# Fitting a nanobody to a helical patch on a putative amidoligase

A glutamate sits on a helix of this target, a putative amidoligase enzyme from Eubacteriales, where a nanobody loop wraps it in hydrogen bonds. Around it lie a small hydrophobic patch, a pair of histidines and some acidic loops. All the structures and changes in binding described here come from computation, not experiment.

Target sequence: MAIGIQDQYFGTEIEMTGITRQRAAEKVAELFGTRAVCDGGYYGIWSVTDQEGKKWKFMYDGSIYTERRERGRMVPAGREYSTEMVSPKLSYGEMGKLQEVVRCLRHHGAKVNASCG

Starting nanobody: EVQLVESGGGQVETGGSLRLSCQASGSTDDIYSMAWFRQRPGKEREFVATILSLTGYTTYGSSVKGRFTISRDNAKSTVYLQMNSLKPEDTAVYYCYAVRDDTPSWGQGTQVTVSS

Computed backbone of the complex, before any changes:
């Protein structure tokens, strides 16, 4: 994650497991009132366009230890539970939008870590 | 789970104003966003405005930006749409939309008619 001075822009990459890429994208799309679209590709990249036309991508990241919830516990899971969310270029005033996305994902089961890219 | 009731629709002359309300009831904890959409005659439903619940971040459709203002009253679980400088092309059914859990909720819609 890069955060510049007050009139700058930043992008964030957020690694997650506990929820599939598709479900993560769908929940963020619902939050924005838009649709999630699978862009194709080898691992099925999911994209969500927000109401300002900015694109949020949900991609496979092989470095993530994947888990899912089973009977209240986290257990090892398949690669569909490996997700890196790549935000669009965001202004400082859009930090709140990012916080809302992260809260939404955590509510729906995402185990989330932010990384600086 | 969440029930949405719109009110405040009606007829108004070009240049006039209306204020729509949408009250959420039922399980209103953890509403993540509330929004207004509209369906103009012969058109598909289109985005009007949204407000995100944690930070109050707002976004507007290009055709209404500068004329409409979305706001909320968290104590009353109510979202408002103040519509100013109304035009005949704003004639539509206006729908409230809320996201809480696995399924978003829609209101029944309220008719706004703007006469020439």

Residues are numbered sequentially along each chain, not by an antibody scheme. That central target residue is Glu100, and the loop around it is the binder's CDR2. Each variant is built on the best design so far, the incumbent, and compared with it.

## P104K

P104K, in CDR3, is predicted to be tolerated, and the incumbent stays. The binder's Pro104 rests against target Glu30, and lysine does the same. Opposite charges might be expected to pair, but no salt bridge appears.

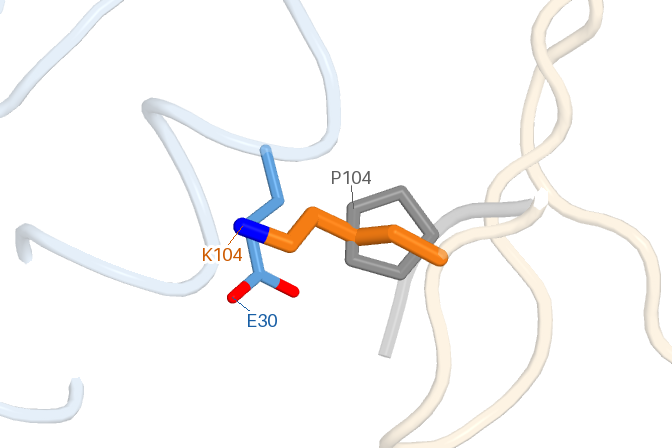
P104K beside target Glu30, with the old side chain gray, the new one orange and target residues blue. Here and below, any dashes link polar atoms that lie close in one sampled model; the description keeps to bonds found in a majority of the models.

## V99A

V99A ranks higher and becomes the incumbent. In CDR3, Val99 touches target Glu30 and Leu31, while alanine reaches only Glu30. The binder's Ser33 now meets Leu31, and its Asp101 gains a backbone hydrogen bond to target Lys27, although Ser53 loses its bond to target Arg103. A smaller side chain may let the neighboring loops settle more comfortably.

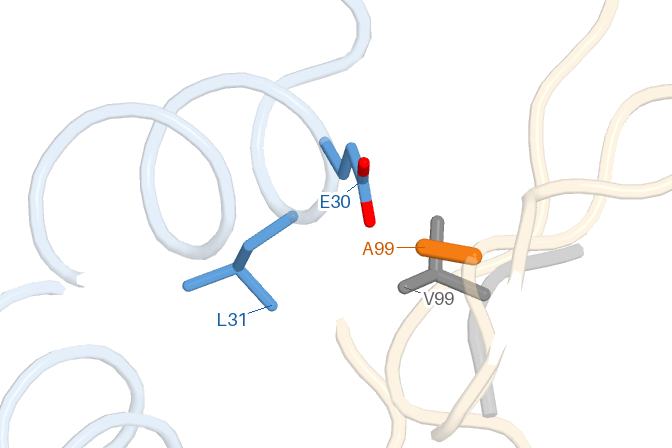
V99A with target Glu30 and Leu31.

## L52M

Computed binding goes up with L52M, which is carried forward. This CDR2 side chain lies among target Leu31, Lys97 and Glu100. Methionine keeps those neighbors and also reaches target Phe32, though a few contacts elsewhere fade. Its longer, flexible chain probably fills the hydrophobic patch better than branched leucine.

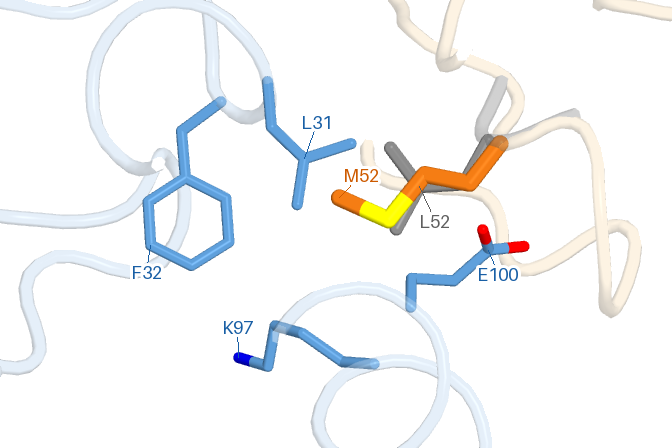
L52M among target Leu31, Phe32, Lys97 and Glu100.

## S53L

S53L is predicted to be severely damaging. The incumbent's Ser53, in CDR2, only grazes target Glu100 and Arg103, yet with leucine the complex cannot be modelled reliably. The loop may have no room for a bulky group here, even though the serine does little visible work.

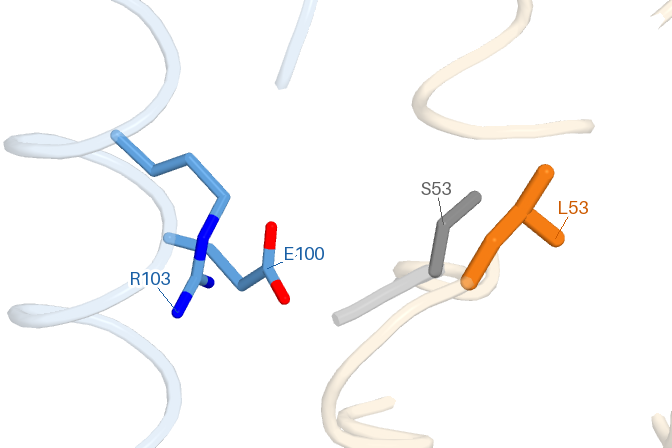
S53L near target Glu100 and Arg103.

## Y32R and P104K

Together, Y32R and P104K rank far lower. The binder's Tyr32, in CDR1, lies along target Arg103, Cys104, His107 and His108, and hydrogen-bonds to His107. Arginine retains only Arg103, bringing positive charges close together, while the binder's Lys104 hardly reaches target Glu30. Repulsion is a plausible contributor, but this variant cannot separate the edits.

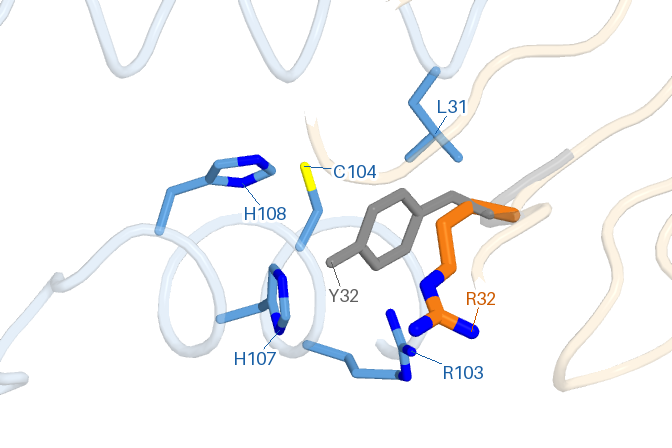
Y32R with target Leu31, Arg103, Cys104, His107 and His108.

## Y57M and P104T

Computed binding drops sharply when Y57M is combined with P104T. In the incumbent, CDR2's Tyr57 hydrogen-bonds to target Glu52 and leans on Glu94, Gly96 and Lys97, while the binder's Pro104 touches target Glu30. The variant yields no dependable arrangement, and either edit could be responsible.

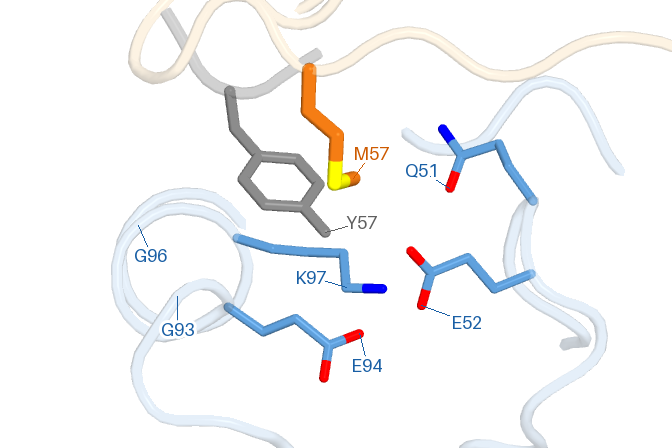
Y57M near target Gln51, Glu52, Glu94 and Lys97.

## D101V

D101V leaves the ranking about level and is not kept. CDR3's Asp101 hydrogen-bonds to target His107 and, through its backbone, to Lys27. Valine gives up both but makes a backbone bond to target His108, while the binder's Asp102 picks up Lys27. These exchanges may roughly cancel.

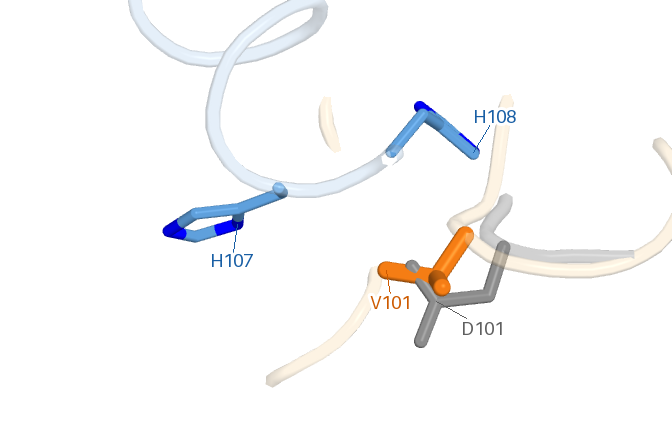
D101V beside target His107 and His108.

## Y57M

On its own, Y57M is predicted to be strongly damaging. Methionine still covers target Glu94, Gly96 and Lys97, but the hydrogen bond to Glu52 is gone. The binder's Thr55 and Thr59 also lose touch with target Gln99 and Gln51, respectively. Hydrophobic bulk alone seems a poor substitute for a ring tipped with a hydroxyl.

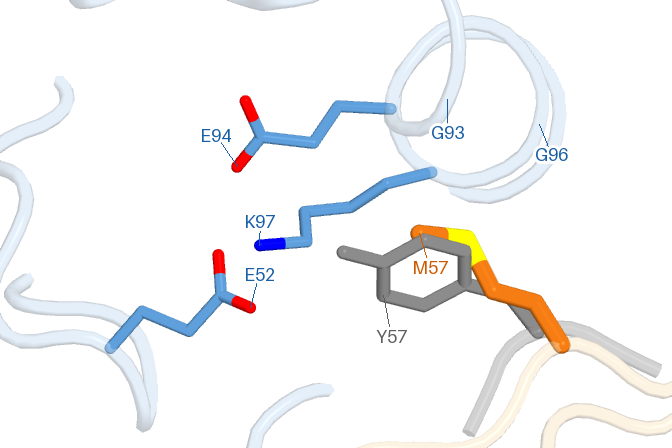
Y57M with target Glu52, Glu94, Gly96 and Lys97.

## T55L and Y57H

The CDR2 pair T55L and Y57H ranks lower. Thr55 hydrogen-bonds to target Glu100 and the backbone of Gly96; leucine, lacking a hydroxyl, keeps only its own backbone bond to Glu100. Histidine at 57 touches just target Lys97 and loses the link to Glu52. A new backbone bond from the binder's Gly56 to Glu100 apparently cannot compensate, though neither edit can be singled out.

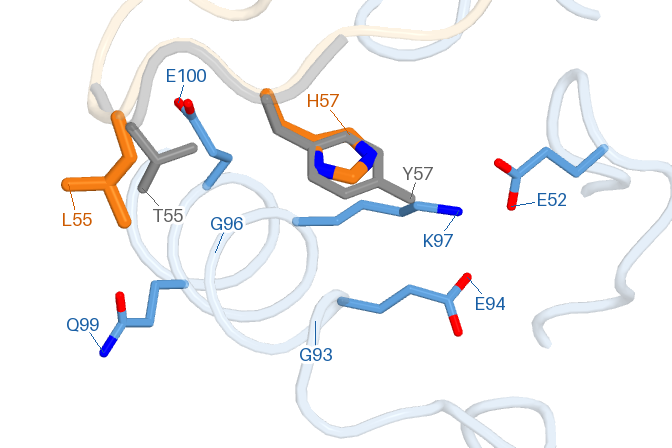
T55L and Y57H with target Glu52, Gly96, Lys97, Gln99 and Glu100.

## M52E

With M52E, computed binding goes down steeply. The binder's Met52 nestles against target Leu31 and Phe32, and with glutamate the nanobody has no trustworthy placement. Target Lys97 is nearby, but putting a negative charge against hydrophobic residues and next to Glu100 is probably too costly.

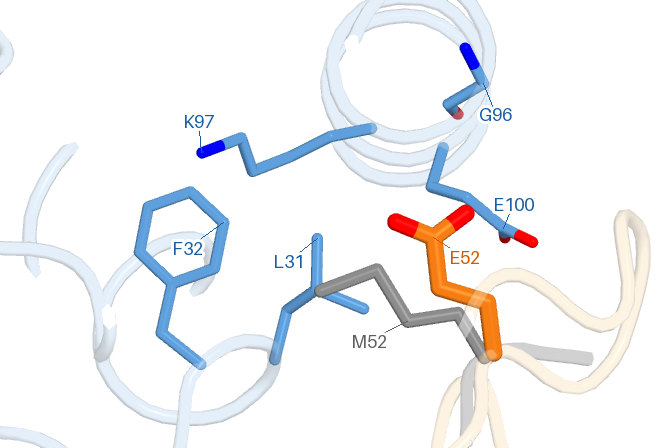
M52E laid onto the earlier design's pose, with target Leu31, Phe32, Lys97 and Glu100.

## Y57W

Y57W ranks well below the incumbent. Tryptophan preserves contact with target Glu94 and Lys97 but loses Gly96 and the hydrogen bond to Glu52. An aromatic ring is apparently not enough: the larger indole has a donor, but presumably cannot put it where tyrosine holds its hydroxyl.

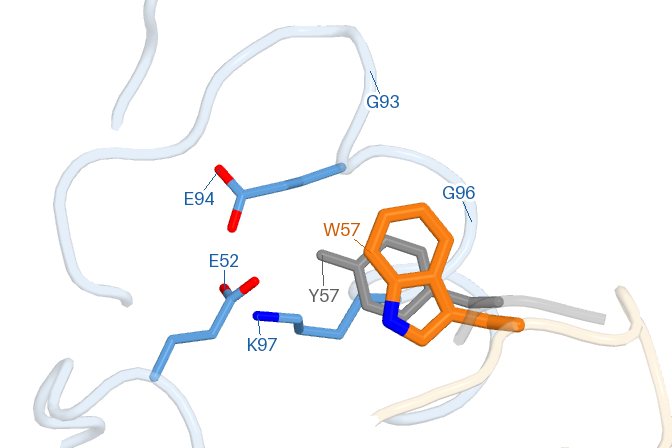
Y57W with target Glu52, Glu94, Gly96 and Lys97.

## I31M and T103G

I31M with T103G is predicted to be advantageous, making this the new incumbent. Neither the binder's Ile31 in CDR1 nor its Thr103 in CDR3 has a lasting contact with the target. Afterwards, methionine brushes target Arg103, and glycine brushes target Lys27 and Glu30. Such faint contacts do not explain the gain, and neither edit can claim it alone.

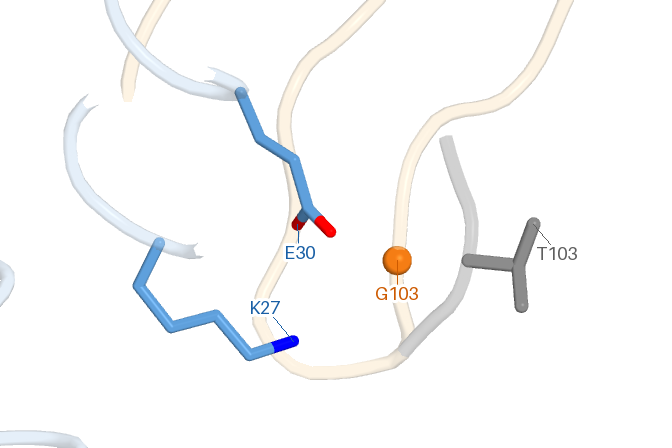
T103G near target Lys27 and Glu30.

## T59V

Computed binding is essentially unchanged by T59V, so threonine stays. Both residues at this CDR2 position sit against target Gln51 and Glu52. Valine has nearly the same shape without the hydroxyl, suggesting that shape matters more here than polarity.

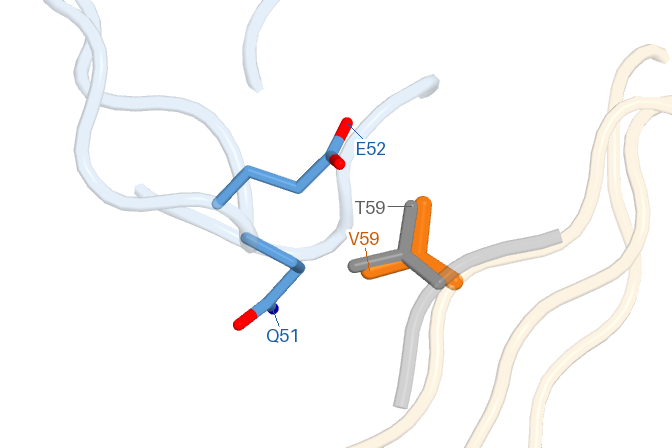
T59V against target Gln51 and Glu52.

## Y32R

Y32R alone is predicted to be tolerated, without displacing the incumbent. Arginine gives up tyrosine's contacts with target Arg103 and Cys104 but still lies against His107 and hydrogen-bonds to it. In the earlier pairing with P104K, it lost His107 and sat near Arg103. Holding the histidine may be what counts, although the incumbent has also changed since then.

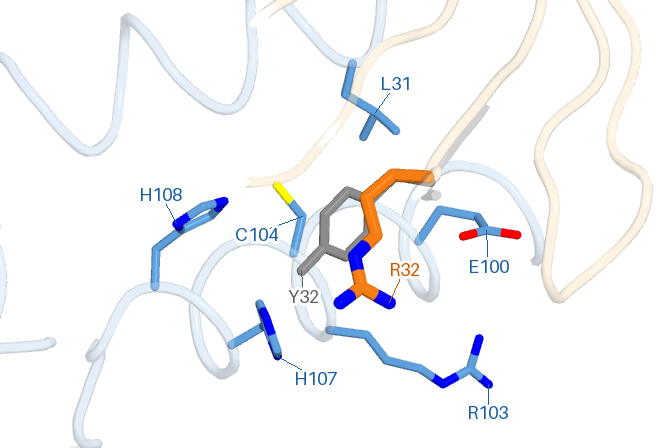
Y32R with target Arg103, Cys104, His107 and His108.

## Y57N

Y57N sends computed binding far down. The binder's Tyr57 spans target Glu52, Glu94 and Lys97, whereas asparagine leaves the docking unresolved. It can donate hydrogen bonds, but is probably too short to reach Glu52 and too small to replace the ring.

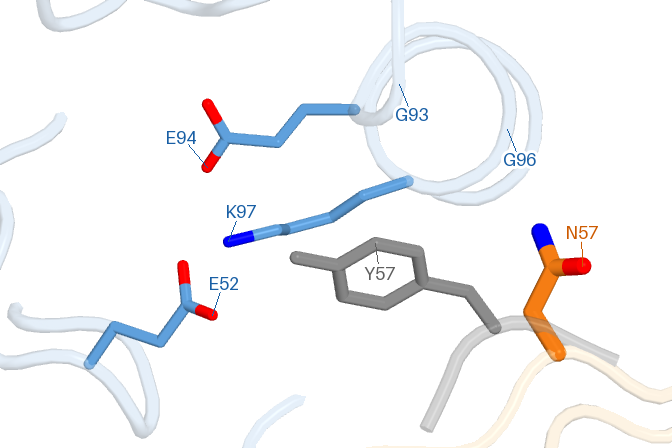
Y57N near target Glu52, Glu94 and Lys97.

## D30S and L54N

D30S and L54N together rank about even with the incumbent and are not adopted. In CDR1, Asp30 skims target His107, while serine has no regular partner. In CDR2, asparagine keeps Leu54's backbone bond to target Glu100 and its contact with Arg103, and adds another hydrogen bond to Glu100. That brings no net predicted gain, perhaps because it replaces bonds to water or is offset by D30S.

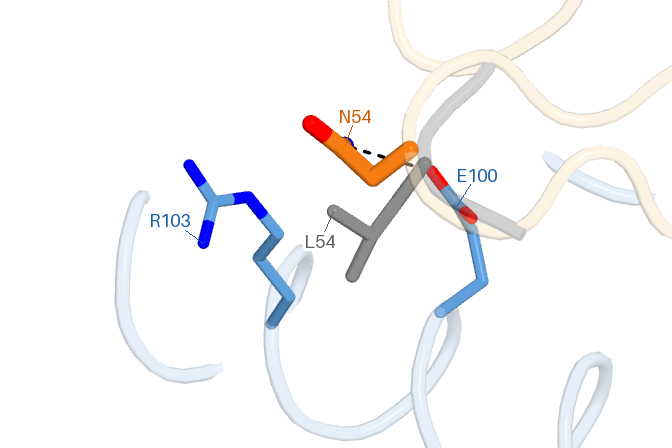
L54N with target Glu100 and Arg103.

## The resulting design

The best design carries V99A, L52M, I31M and T103G. It ranks far higher than the start, and its interface is predicted with confidence.

Final nanobody: EVQLVESGGGQVETGGSLRLSCQASGSTDDMYSMAWFRQRPGKEREFVATIMSLTGYTTYGSSVKGRFTISRDNAKSTVYLQMNSLKPEDTAVYYCYAARDDGPSWGQGTQVTVSS

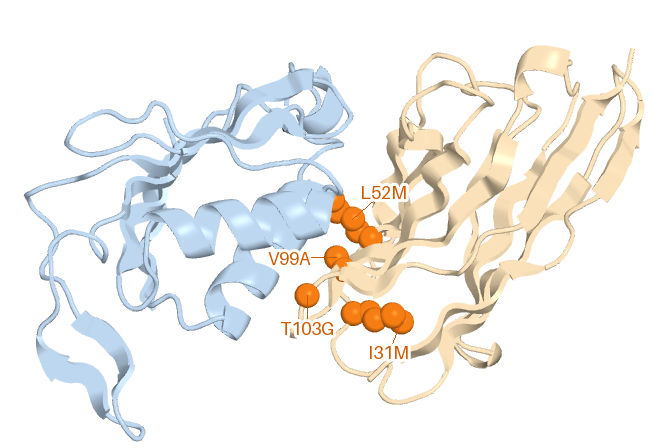
The whole final complex, with the target pale blue, the binder pale orange and side chains that differ from the start as orange spheres.

## What this target wants

The predictions favor a binder anchored by CDR2. Position 52 suits a long, flexible hydrophobic side chain that reaches target Leu31 and Phe32. The backbone of binder residues 53 to 55 holds target Glu100, with a small serine favored at 53 and a threonine at 55 that also bonds to target Gly96. Position 57 calls for tyrosine, its ring against target Glu94 and Lys97 and its hydroxyl apparently serving Glu52. Every variant that replaces it ranks lower.

Around this core, binder position 32 seems to need a side chain that can hydrogen-bond to target His107, and alanine is favored over valine at 99. Methionine at 31 and glycine at 103 are supported only as a pair. Binder positions 59, 101 and 104 each accept the lone substitution tried. The binder's Phe37, Phe47, Ser33 and Tyr97 also meet the target, but are untested.

The predictions argue against an acid at binder position 52, bulk at 53, the combination of Y32R with P104K, and giving up Tyr57.